# Reshaping a nanobody against an Enterococcus methyltransferase

The target was the methylated-DNA--protein-cysteine methyltransferase of Enterococcus, or possibly one domain of it. The site combined helices and neighbouring loops, with exposed hydrophobic side chains lying beside arginines and glycine-rich backbone.

Target sequence: MHLTVSQIQLNEEMYELGVTDQGAAYFGRLAEHAELALFFPYAEIHECSQTPERYAKPLKAYFAGEPVAFDFPFDFVGTPFQQTVWQALTEVPYGTTVSYSELAARIQRPSAVRAVANAVGRNPMMIIVPCHRVLGKNGRLTGYRGGLPIKRQLLQLEGIPYKE

Starting nanobody: EVQLVESGGGLVQPGGSLRLSCAASGSTLSDGDTAWYRQAPGKGRELVAGIINGDILVYADSVKGRFTISRDNAKNTLYLQMNSLRPEDTAVYYCAFFNYGGGDTDSPLYWGQGTLVTVSS

The two are predicted to dock like this:
Amino acid sequence: MHLTVSQIQLNEEMYELGVTDQGAAYFGRLAEHAELALFFPYAEIHECSQTPERYAKPLKAYFAGEPVAFDFPFDFVGTPFQQTVWQALTEVPYGTTVSYSELAARIQRPSAVRAVANAVGRNPMMIIVPCHRVLGKNGRLTGYRGGLPIKRQLLQLEGIPYKE
Amino acid sequence: EVQLVESGGGLVQPGGSLRLSCAASGSTLSDGDTAWYRQAPGKGRELVAGIINGDILVYADSVKGRFTISRDNAKNTLYLQMNSLRPEDTAVYYCAFFNYGGGDTDSPLYWGQGTLVTVSS
């Protein structure tokens, strides 16, 4: 599988985007490809000097505080269960949240809350697929793939209240 | 706090074997993805082997058939069995843990301090 990788700076952090011929497949913090390599261990990586504007523009707008819906194509690479969870995450609107239990109910798997949480944490496209909009019981801040400082930043950017 | 402690590195002849261990504390390795990376002199850090999505094993092409990754959940320890070692396997080997769920941690990624493997006649 071929993955075209580019870097973009957003709000003082460097991110990397991975794109296939089917769409956006990876977005995460730049870490010398360590995280990318774990998500896509068999991908042939092709470096691109600039993130294409179709992806860069909405990402920059989001970090500027605009309520962006990322509408470019996605290529979800994962198990059928993971893809179901990630698709449901894309449907959580800007400035709103769900609990893990609510997300499990939305995918008609209300008894699978732990498995849903694991799939949420394995989200290959942070920010673009809004796993930061999932909170724990009573709006409690919980773990995040990019770490809690970034999750707090994203929630504050969207004006979402949360409990520490 | 999450801590990862590697052991088992050393000097070995080509064709030899080593077993690396990574003992974890402050976290449960089965709750996230775990991997071994290596960094040879003058090169970037590269993925060697990983256990992802709970139990899916992945290997770099350069080590397939020679290296075996495993995890002992009872001991919360990650292993790398390295057989048929070659000089190009010489590197510092790092254990990594990606914590995607469960805990209220401030960091998504943890590294050990590394263990040196030297393959030389």
């Amino acid at each position: 599988m071929h993955l075209t990788v580019s870097q973009i700076q957003l709000n003082e952090e460097m991110y990397e985007l991975g794109v296939t011929d089917q769409g956006a497949a990876y977005f995460g913090r730049l870490a010398e490809h360590a995280e990318l390599a774990l998500f896509f261990p068999y991908a042939e990586i092709h470096e691109c000097s600039q993130t294409p504007e179709r992806y860069a523009k909405p990402l920059k707008a989001y970090f500027a505080g605009e309520p962006v819906a990322f509408d470019f194509p996605f290529d979800f690479v994962g198990t059928p269960f993971q893809q179901t969870v990630w698709q449901a995450l894309t449907e959580v609107p800007y400035g709103t949240t769900v609990s893990y239990s609510e997300l499990a109910a939305r995918i008609q798997r209300p008894s699978a809350v732990r498995a849903v949480a694991n799939a949420v944490g394995r989200n290959p496209m942070m920010i673009i697929v809004p796993c930061h909009r999932v909170l724990g019981k009573n709006g409690r801040l919980t773990g995040y793939r990019g770490g809690l400082p970034i999750k707090r930043q994203l929630l504050q950017l969207e004006g979402i209240p949360y409990k520490e | 706090e999450v801590q990862l402690v590697e052991s088992g590195g050393g000097l070995v002849q080509p064709g030899g074997s080593l077993r690396l261990s990574c003992a974890a504390s402050g976290s449960t390795l089965s709750d996230g993805d775990t991997a071994w990376y290596r960094q040879a002199p003058g090169k970037g850090r590269e993925l060697v082997a990983g256990i992802i999505n709970g139990d899916i094993l992945v290997y770099a092409d350069s080590v397939k058939g020679r290296f075996t990754i495993s995890r002992d959940n009872a001991k919360n320890t990650l292993y790398l069995q390295m057989n048929s070692l070659r000089p190009e396997d010489t590197a510092v080997y790092y254990c990594a843990f990606f914590n995607y769920g469960g805990g209220d941690t401030d960091s998504p990624l943890y590294w050990g301090q590394g263990t040196l493997v030297t393959v030389s006649s």

All structures and changes in binding described here were computed, and none was checked by experiment. Numbering runs sequentially along each chain and follows no antibody convention.

At the start, the binder's framework residues Y37, L47 and W111 lay along the target's A34 to P41 stretch, while binder D33, I52 and F98 gathered around target L38. Target R122 met binder D33, N53 and Y100, and CDR3 extended to target R145 and G146. Each trial made one or two swaps in the best design so far, the baseline.

## Trial 1: D104E

D104, in the binder's CDR3, only grazed target L148. With glutamate there, the design scored above the start and became the baseline. E104 formed a salt bridge with target R152, although binder D33 came off target L38. The extra methylene probably gave the carboxylate the reach it needed.

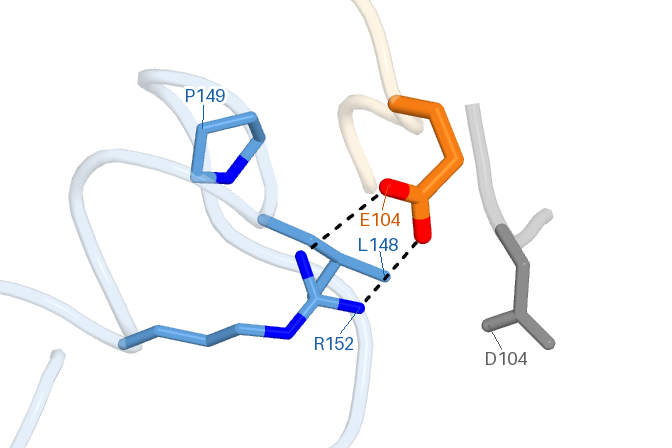
D104E near target L148, P149 and R152 (blue), with the old side chain gray, the new one orange and the old binder laid onto the new pose. Each close-up shows one of several predicted models, with close polar atoms joined by dashes; a bond that most other predictions lack is treated as absent in the text.

## Trial 2: T105V

Binder T105 brushed target G146, G147 and P149, and valine replaced its hydroxyl with a methyl. The predicted effect was negative. V105 lay loosely against target G143 and L148, and binder D33 returned to target L38. These small differences did not explain the decline.

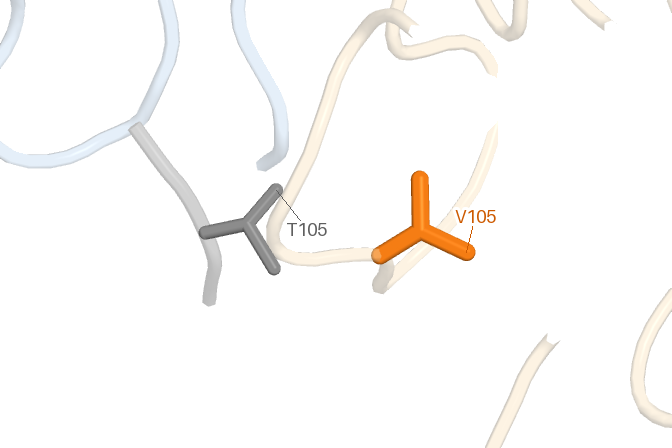
T105V, with the old binder laid onto the new pose.

## Trial 3: Y100L

Leucine replaced the binder's Y100, which rested on target G121 and R122 and shared a main-chain hydrogen bond with R145. The design ranked far worse. L100 still met G121 and R122, but the R145 bond disappeared, as did the one between binder G101 and target Y144. The larger ring may have held CDR3 in register with the target loop.

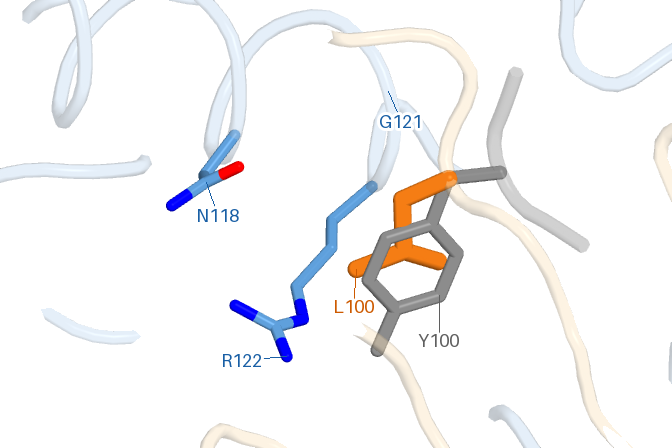
Y100L beside target N118, G121 and R122.

## Trial 4: N53W

In CDR2, N53 hydrogen-bonded to target Q82 and leaned on R122. Tryptophan there scored far below the baseline. W53 settled on target N118 and G121 in a shifted pose. New contacts appeared, including binder D61 with target Y42, but binder V58 left Y42 and binder Y100 left target G121 and R122. The indole was probably too bulky for a spot suited to a small polar group.

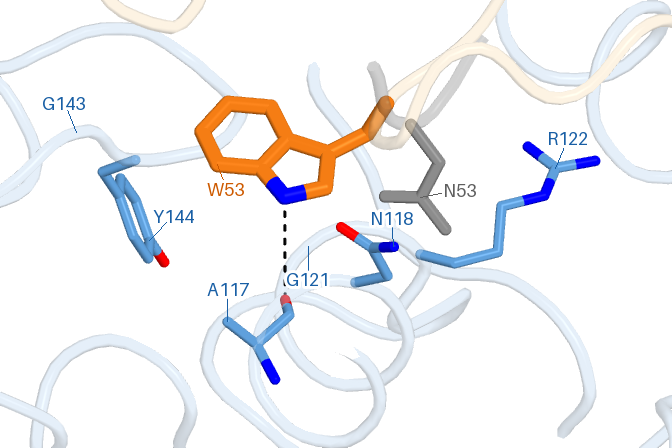
N53W near target N118, G121, R122 and Y144, with the old binder laid onto the new pose.

## Trial 5: P108F

Binder P108 sat against target R145 and G146. Swapping it for phenylalanine had a negative predicted effect. F108 kept G146 and reached target R29 and A31, but again binder V58 lost target Y42 and binder Y100 lost target G121 and R122. Accommodating the ring seemed to cost packing elsewhere.

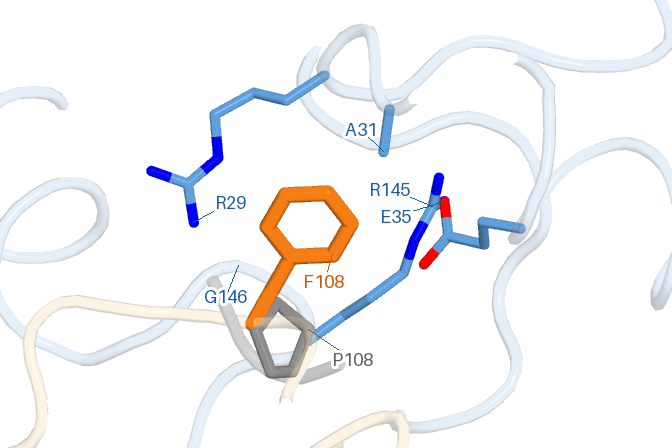
P108F among target R29, A31, E35, R145 and G146.

## Trial 6: T105V and P108K

This trial combined valine at binder T105, which skimmed the target's G146 to P149 stretch, with lysine at binder P108, which lay on target R145 and G146. The pair ranked better and joined D104E in the baseline.

V105 only grazed target G143, and K108 only G146, but the pose moved. Binder D31 gained a salt bridge with target R114, binder D33 regained target L38, and binder Y100 traded target G121 for N118. Hydrogen bonds from binder G101 to target Y144 and from binder D106 to target R29 were lost. The benefit probably came from this repositioning. Since T105V alone had scored below the same baseline, P108K was implicated, either by itself or together with the valine.

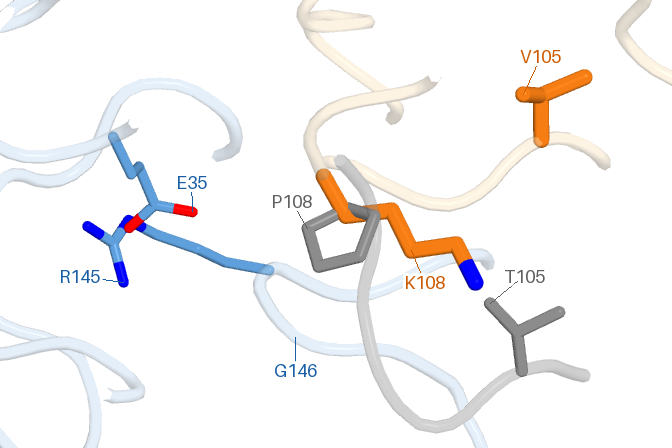
P108K and T105V, with target E35, R145 and G146.

## Trial 7: V105I

Binder V105, in glancing contact with target G143, was enlarged to isoleucine. The design ranked about level with the baseline, so valine stayed. I105 touched G143 just as lightly, suggesting that the added carbon found nothing to fill.

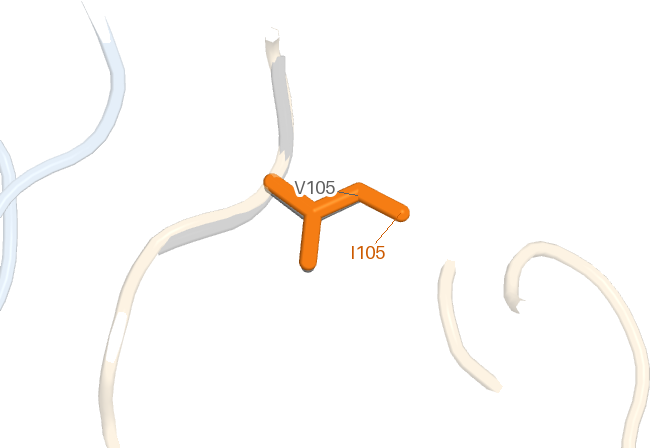
The V105I swap in CDR3.

## Trial 8: V58L and F98M

Binder V58 covered target P41 and Y42, while binder F98 nestled among target E35, L38, F39 and R122. With leucine and methionine in their places, the design scored below the baseline. L58 retained only P41, and M98 only L38 and F39, while binder D33 and I52 both lost target L38. Shape apparently mattered beyond hydrophobicity, though the cost could not be assigned to either swap.

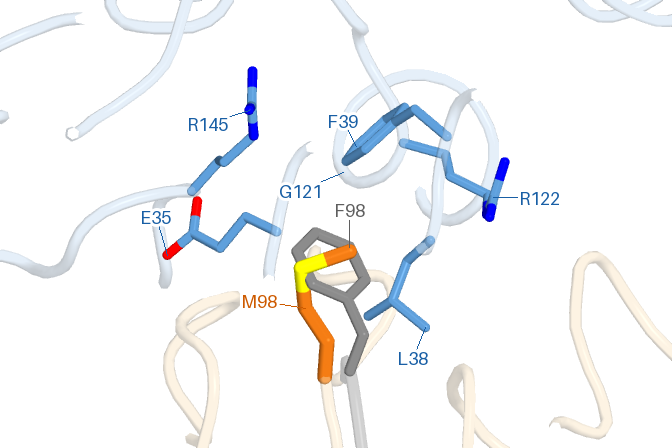
F98M with target E35, L38, F39 and R122.

## Trial 9: Y100F and D106A

Both swaps removed polar groups. Binder Y100 had lain against target N118 and R122, and binder D106 against target G147, hydrogen-bonding to the backbone of Y144 and L148. The predicted effect was negative. F100 preserved the ring's contacts, whereas A106 lost the hydrogen bonds and merely brushed Y144 and G147. That made D106A the likelier cause, without clearing Y100F.

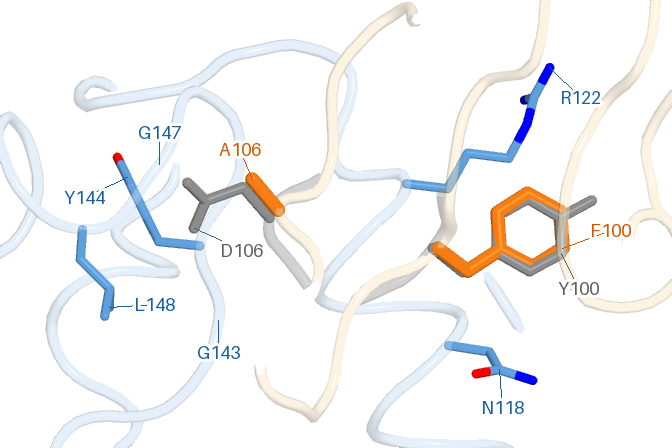
Y100F and D106A with target N118, R122, Y144, G147 and L148.

## Trial 10: F98L

Here leucine replaced binder F98, whose ring spanned target E35, L38, F39 and R122. The design ranked worse. Like methionine before it, L98 held L38 and F39 but missed E35 and R122. The broad aromatic face was probably what let this position bridge the two helices.

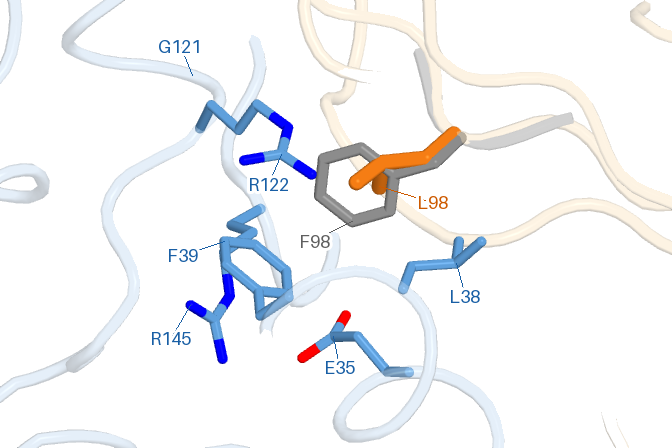
F98L with target E35, L38, F39 and R122.

## Trial 11: Y100M and S107E

Methionine replaced binder Y100, on target N118 and R122. Glutamate replaced binder S107, which fitted against target G121 and R145 and paired its backbone with that of Y144 and G146. Together they scored far below the baseline.

M100 kept only R122, E107 scarcely reached target G147, and the salt bridge from binder D31 to target R114 was among the other losses. Glutamate may have been too large for the close approach that serine allowed, but losing the ring could also have contributed.

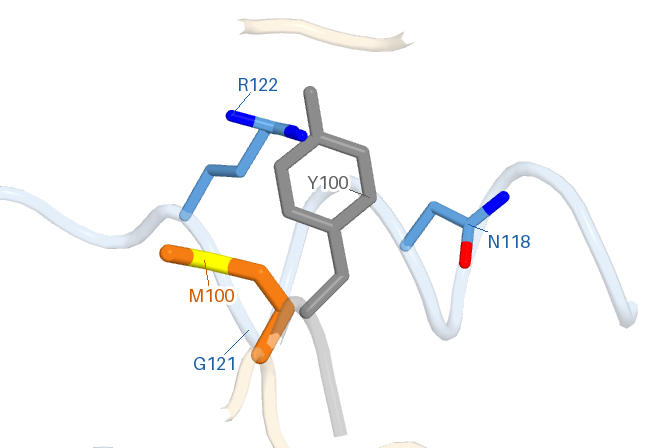
Y100M beside target N118, G121 and R122.

## Trial 12: I56E and L57Y

In CDR2, I56 had no persistent contact with the target, and L57 only skimmed target Y42. The predicted effect of glutamate and tyrosine there was positive, and both were carried forward.

E56 remained free of the target and Y57 still only skimmed Y42, though binder L47 gained packing against target L38. The direct contacts did not account for the improvement. Putting a charge in place of a presumably exposed hydrophobic residue may have helped, but neither swap was tried alone.

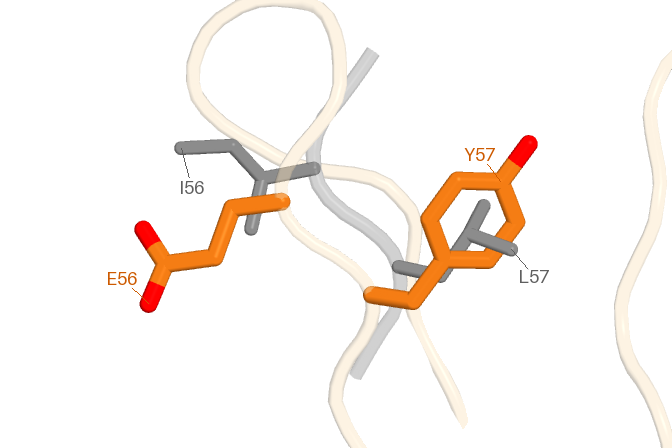
The L57Y and I56E swaps in CDR2.

## Trial 13: Y59F and D106L

Binder Y59 hydrogen-bonded through its backbone to target Y42, while binder D106 bonded to the backbone of target Y144 and rested on G147. The phenylalanine and leucine variant ranked worse. F59 kept its bond, which needed no hydroxyl from the binder. L106 stayed on G147 but could not bond to Y144, and binder G103 switched from target T142 to G143. The missing carboxylate was the more plausible cause, though it was not isolated.

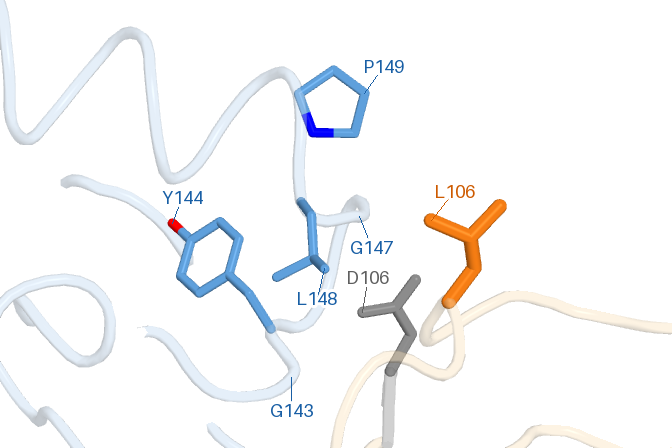
D106L with target G143, Y144, G147, L148 and P149.

## Trial 14: Y57L and D106S

Binder Y57, at the edge of target Y42, went back to leucine, and binder D106, on target Y144 and G147, became serine. This design scored below the baseline. L57 still grazed Y42, and S106 kept the Y144 hydrogen bond but lost G147. Binder I52, N53 and G102 also let go of target P41, T79 and N118, respectively. Either the hydrogen bond alone was insufficient, or the reversion carried its own cost.

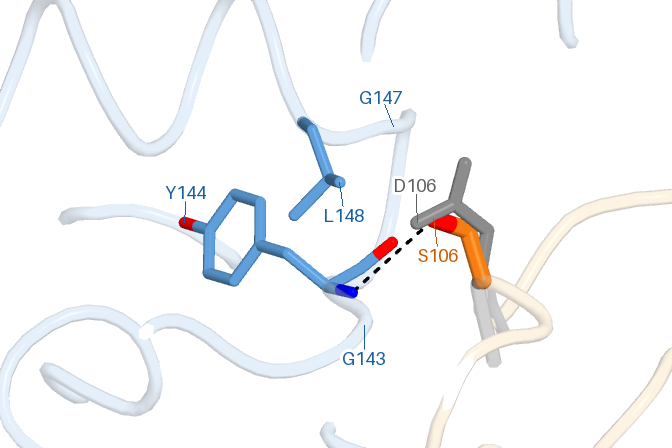
D106S with target G143, Y144, G147 and L148.

## Trial 15: Y100R and G102K

Positive charges replaced binder Y100, which lay on target N118 and R122, and binder G102, whose backbone bonded to N118. The predicted effect was strongly negative.

R100 bonded to the backbone of target L38 and contacted F39, G121 and R122, bringing like charges close together. K102 lost the hydrogen bond and only brushed target R114 and N118, while binder D33 lost its packing on target L38 and R122. Repulsion from this basic patch was a reasonable explanation, perhaps compounded by the loss of glycine's flexibility.

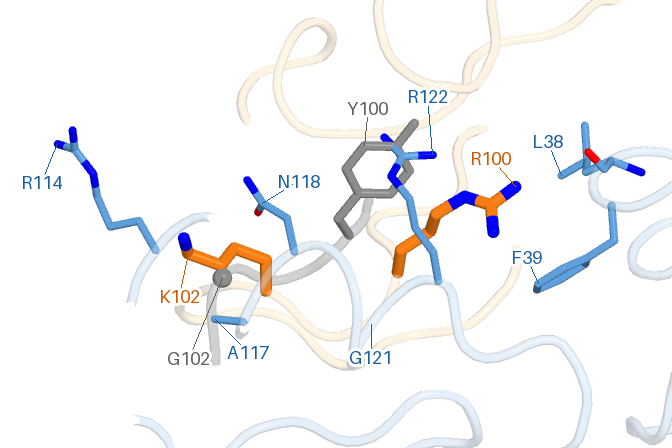
Y100R and G102K among target L38, F39, R114, N118 and R122.

## Trial 16: A35L and D106E

Both swaps lengthened binder side chains: A35 lightly touched target L38, and D106 engaged target Y144 and G147. The design ranked worse. L35 made fuller contact with L38, but binder L47 lost it, and binder I52 and N53 lost target P41 and T79. E106 stayed on G147 while its hydrogen bond moved to the backbone of target L148. The added length seemed mainly to displace existing contacts.

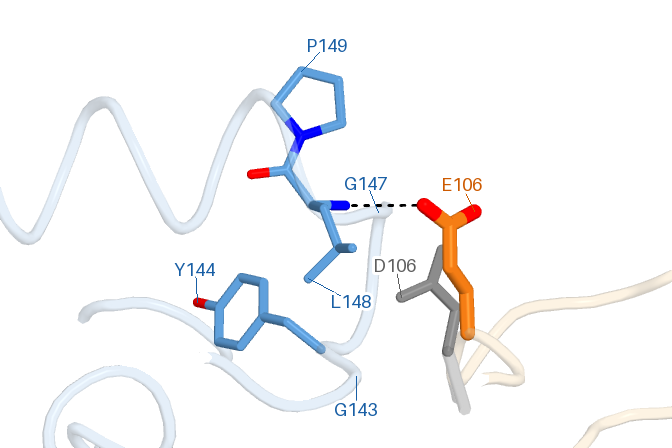
D106E with target G143, Y144, G147, L148 and P149.

## Trial 17: D106W

Binder D106, bonded to the backbone of target Y144 and resting on G147, was changed on its own to tryptophan. It scored below the baseline. W106 covered target G147 and L148 without that bond, and binder N53 traded packing on target T79 for R122. Binder L47 and G102 lost target L38 and N118. Extra hydrophobic surface apparently could not replace a short polar group at this loop.

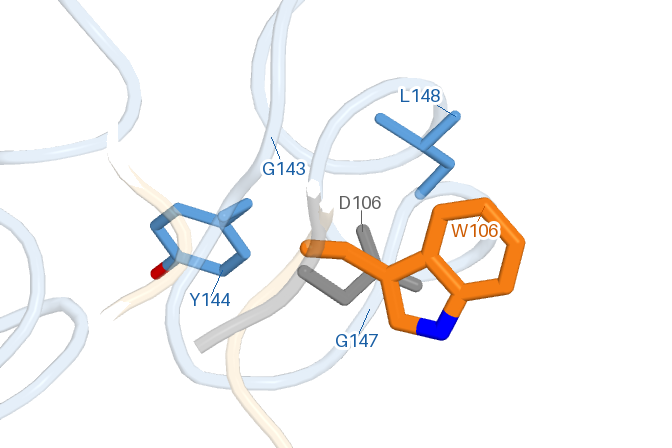
D106W with target G143, Y144, G147 and L148.

## Trial 18: I52Y and G103F

Aromatic rings went in at binder I52, which lay on target L38 and P41, and at binder G103, whose backbone bonded to target T142. The pair ranked far worse.

Y52 kept the same partners. F103 packed against the target's own Y100, V113, R114 and A117, and its backbone bonded to target Y100 and G143. Meanwhile binder D33 lost its packing on target L38 and R122, and binder Y37 lost its hydrogen bond to target A34. One or both rings may have levered the binder away from its established contacts.

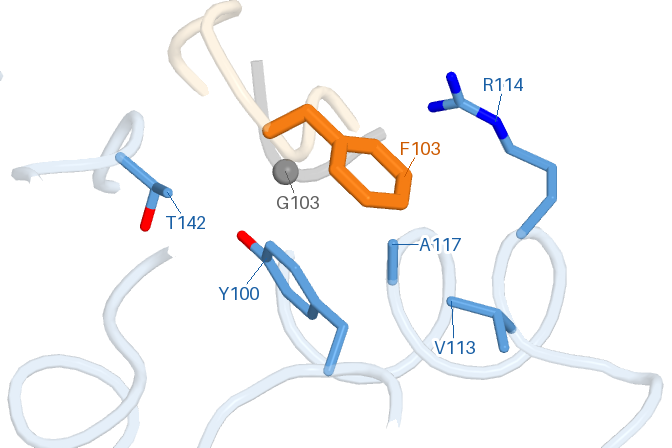
G103F with target Y100, V113, R114, A117 and T142.

## The final design: I56E, L57Y, D104E, T105V and P108K

The best design came from trial 12. It ranked far better than the start, and its interface was predicted with confidence. None of its swapped residues was a principal contact in the final model, not even E104, so the swaps probably helped by changing how the other residues met the target.

Final sequence: EVQLVESGGGLVQPGGSLRLSCAASGSTLSDGDTAWYRQAPGKGRELVAGIINGDEYVYADSVKGRFTISRDNAKNTLYLQMNSLRPEDTAVYYCAFFNYGGGEVDSKLYWGQGTLVTVSS

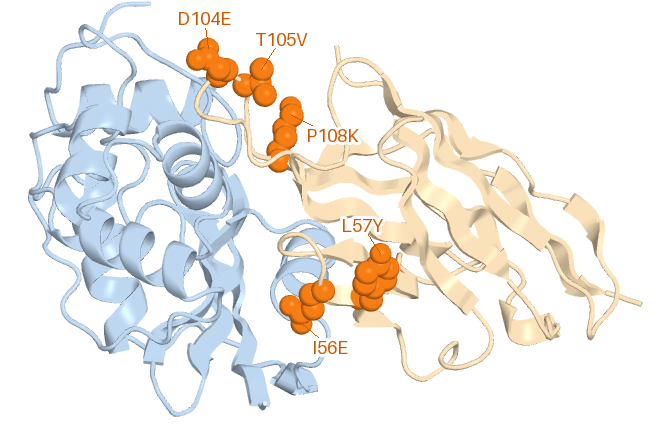
The final complex, with the target pale blue, the binder pale orange and side chains that differ from the start as orange spheres.

## What this target wants from a binder

The predictions favored close hydrophobic cover over target A34 to Y42, supplied by binder Y37, L47, I52, V58, L109 and W111, with an aromatic F98 bridging to target R122. Around the target's basic helix, they favored acids at binder 31 and 33, a small polar residue at 53 and an aromatic ring at 100.

Target N118 and the T142 to G147 loop were best met by compact CDR3 residues: glycines at 102 and 103, aspartate at 106 and serine at 107, all making hydrogen bonds that involved backbone. Every design that replaced D106 ranked worse, although only tryptophan was tried alone.

The predictions argued against positive charge facing target R114 and R122, against losing the rings at binder 98 and 100, and against bulky additions that gained local contacts at the expense of established ones. They left the most room for change at the rim, at binder 56, 57, 104, 105 and 108, where a swap's value could depend on the swap made alongside it.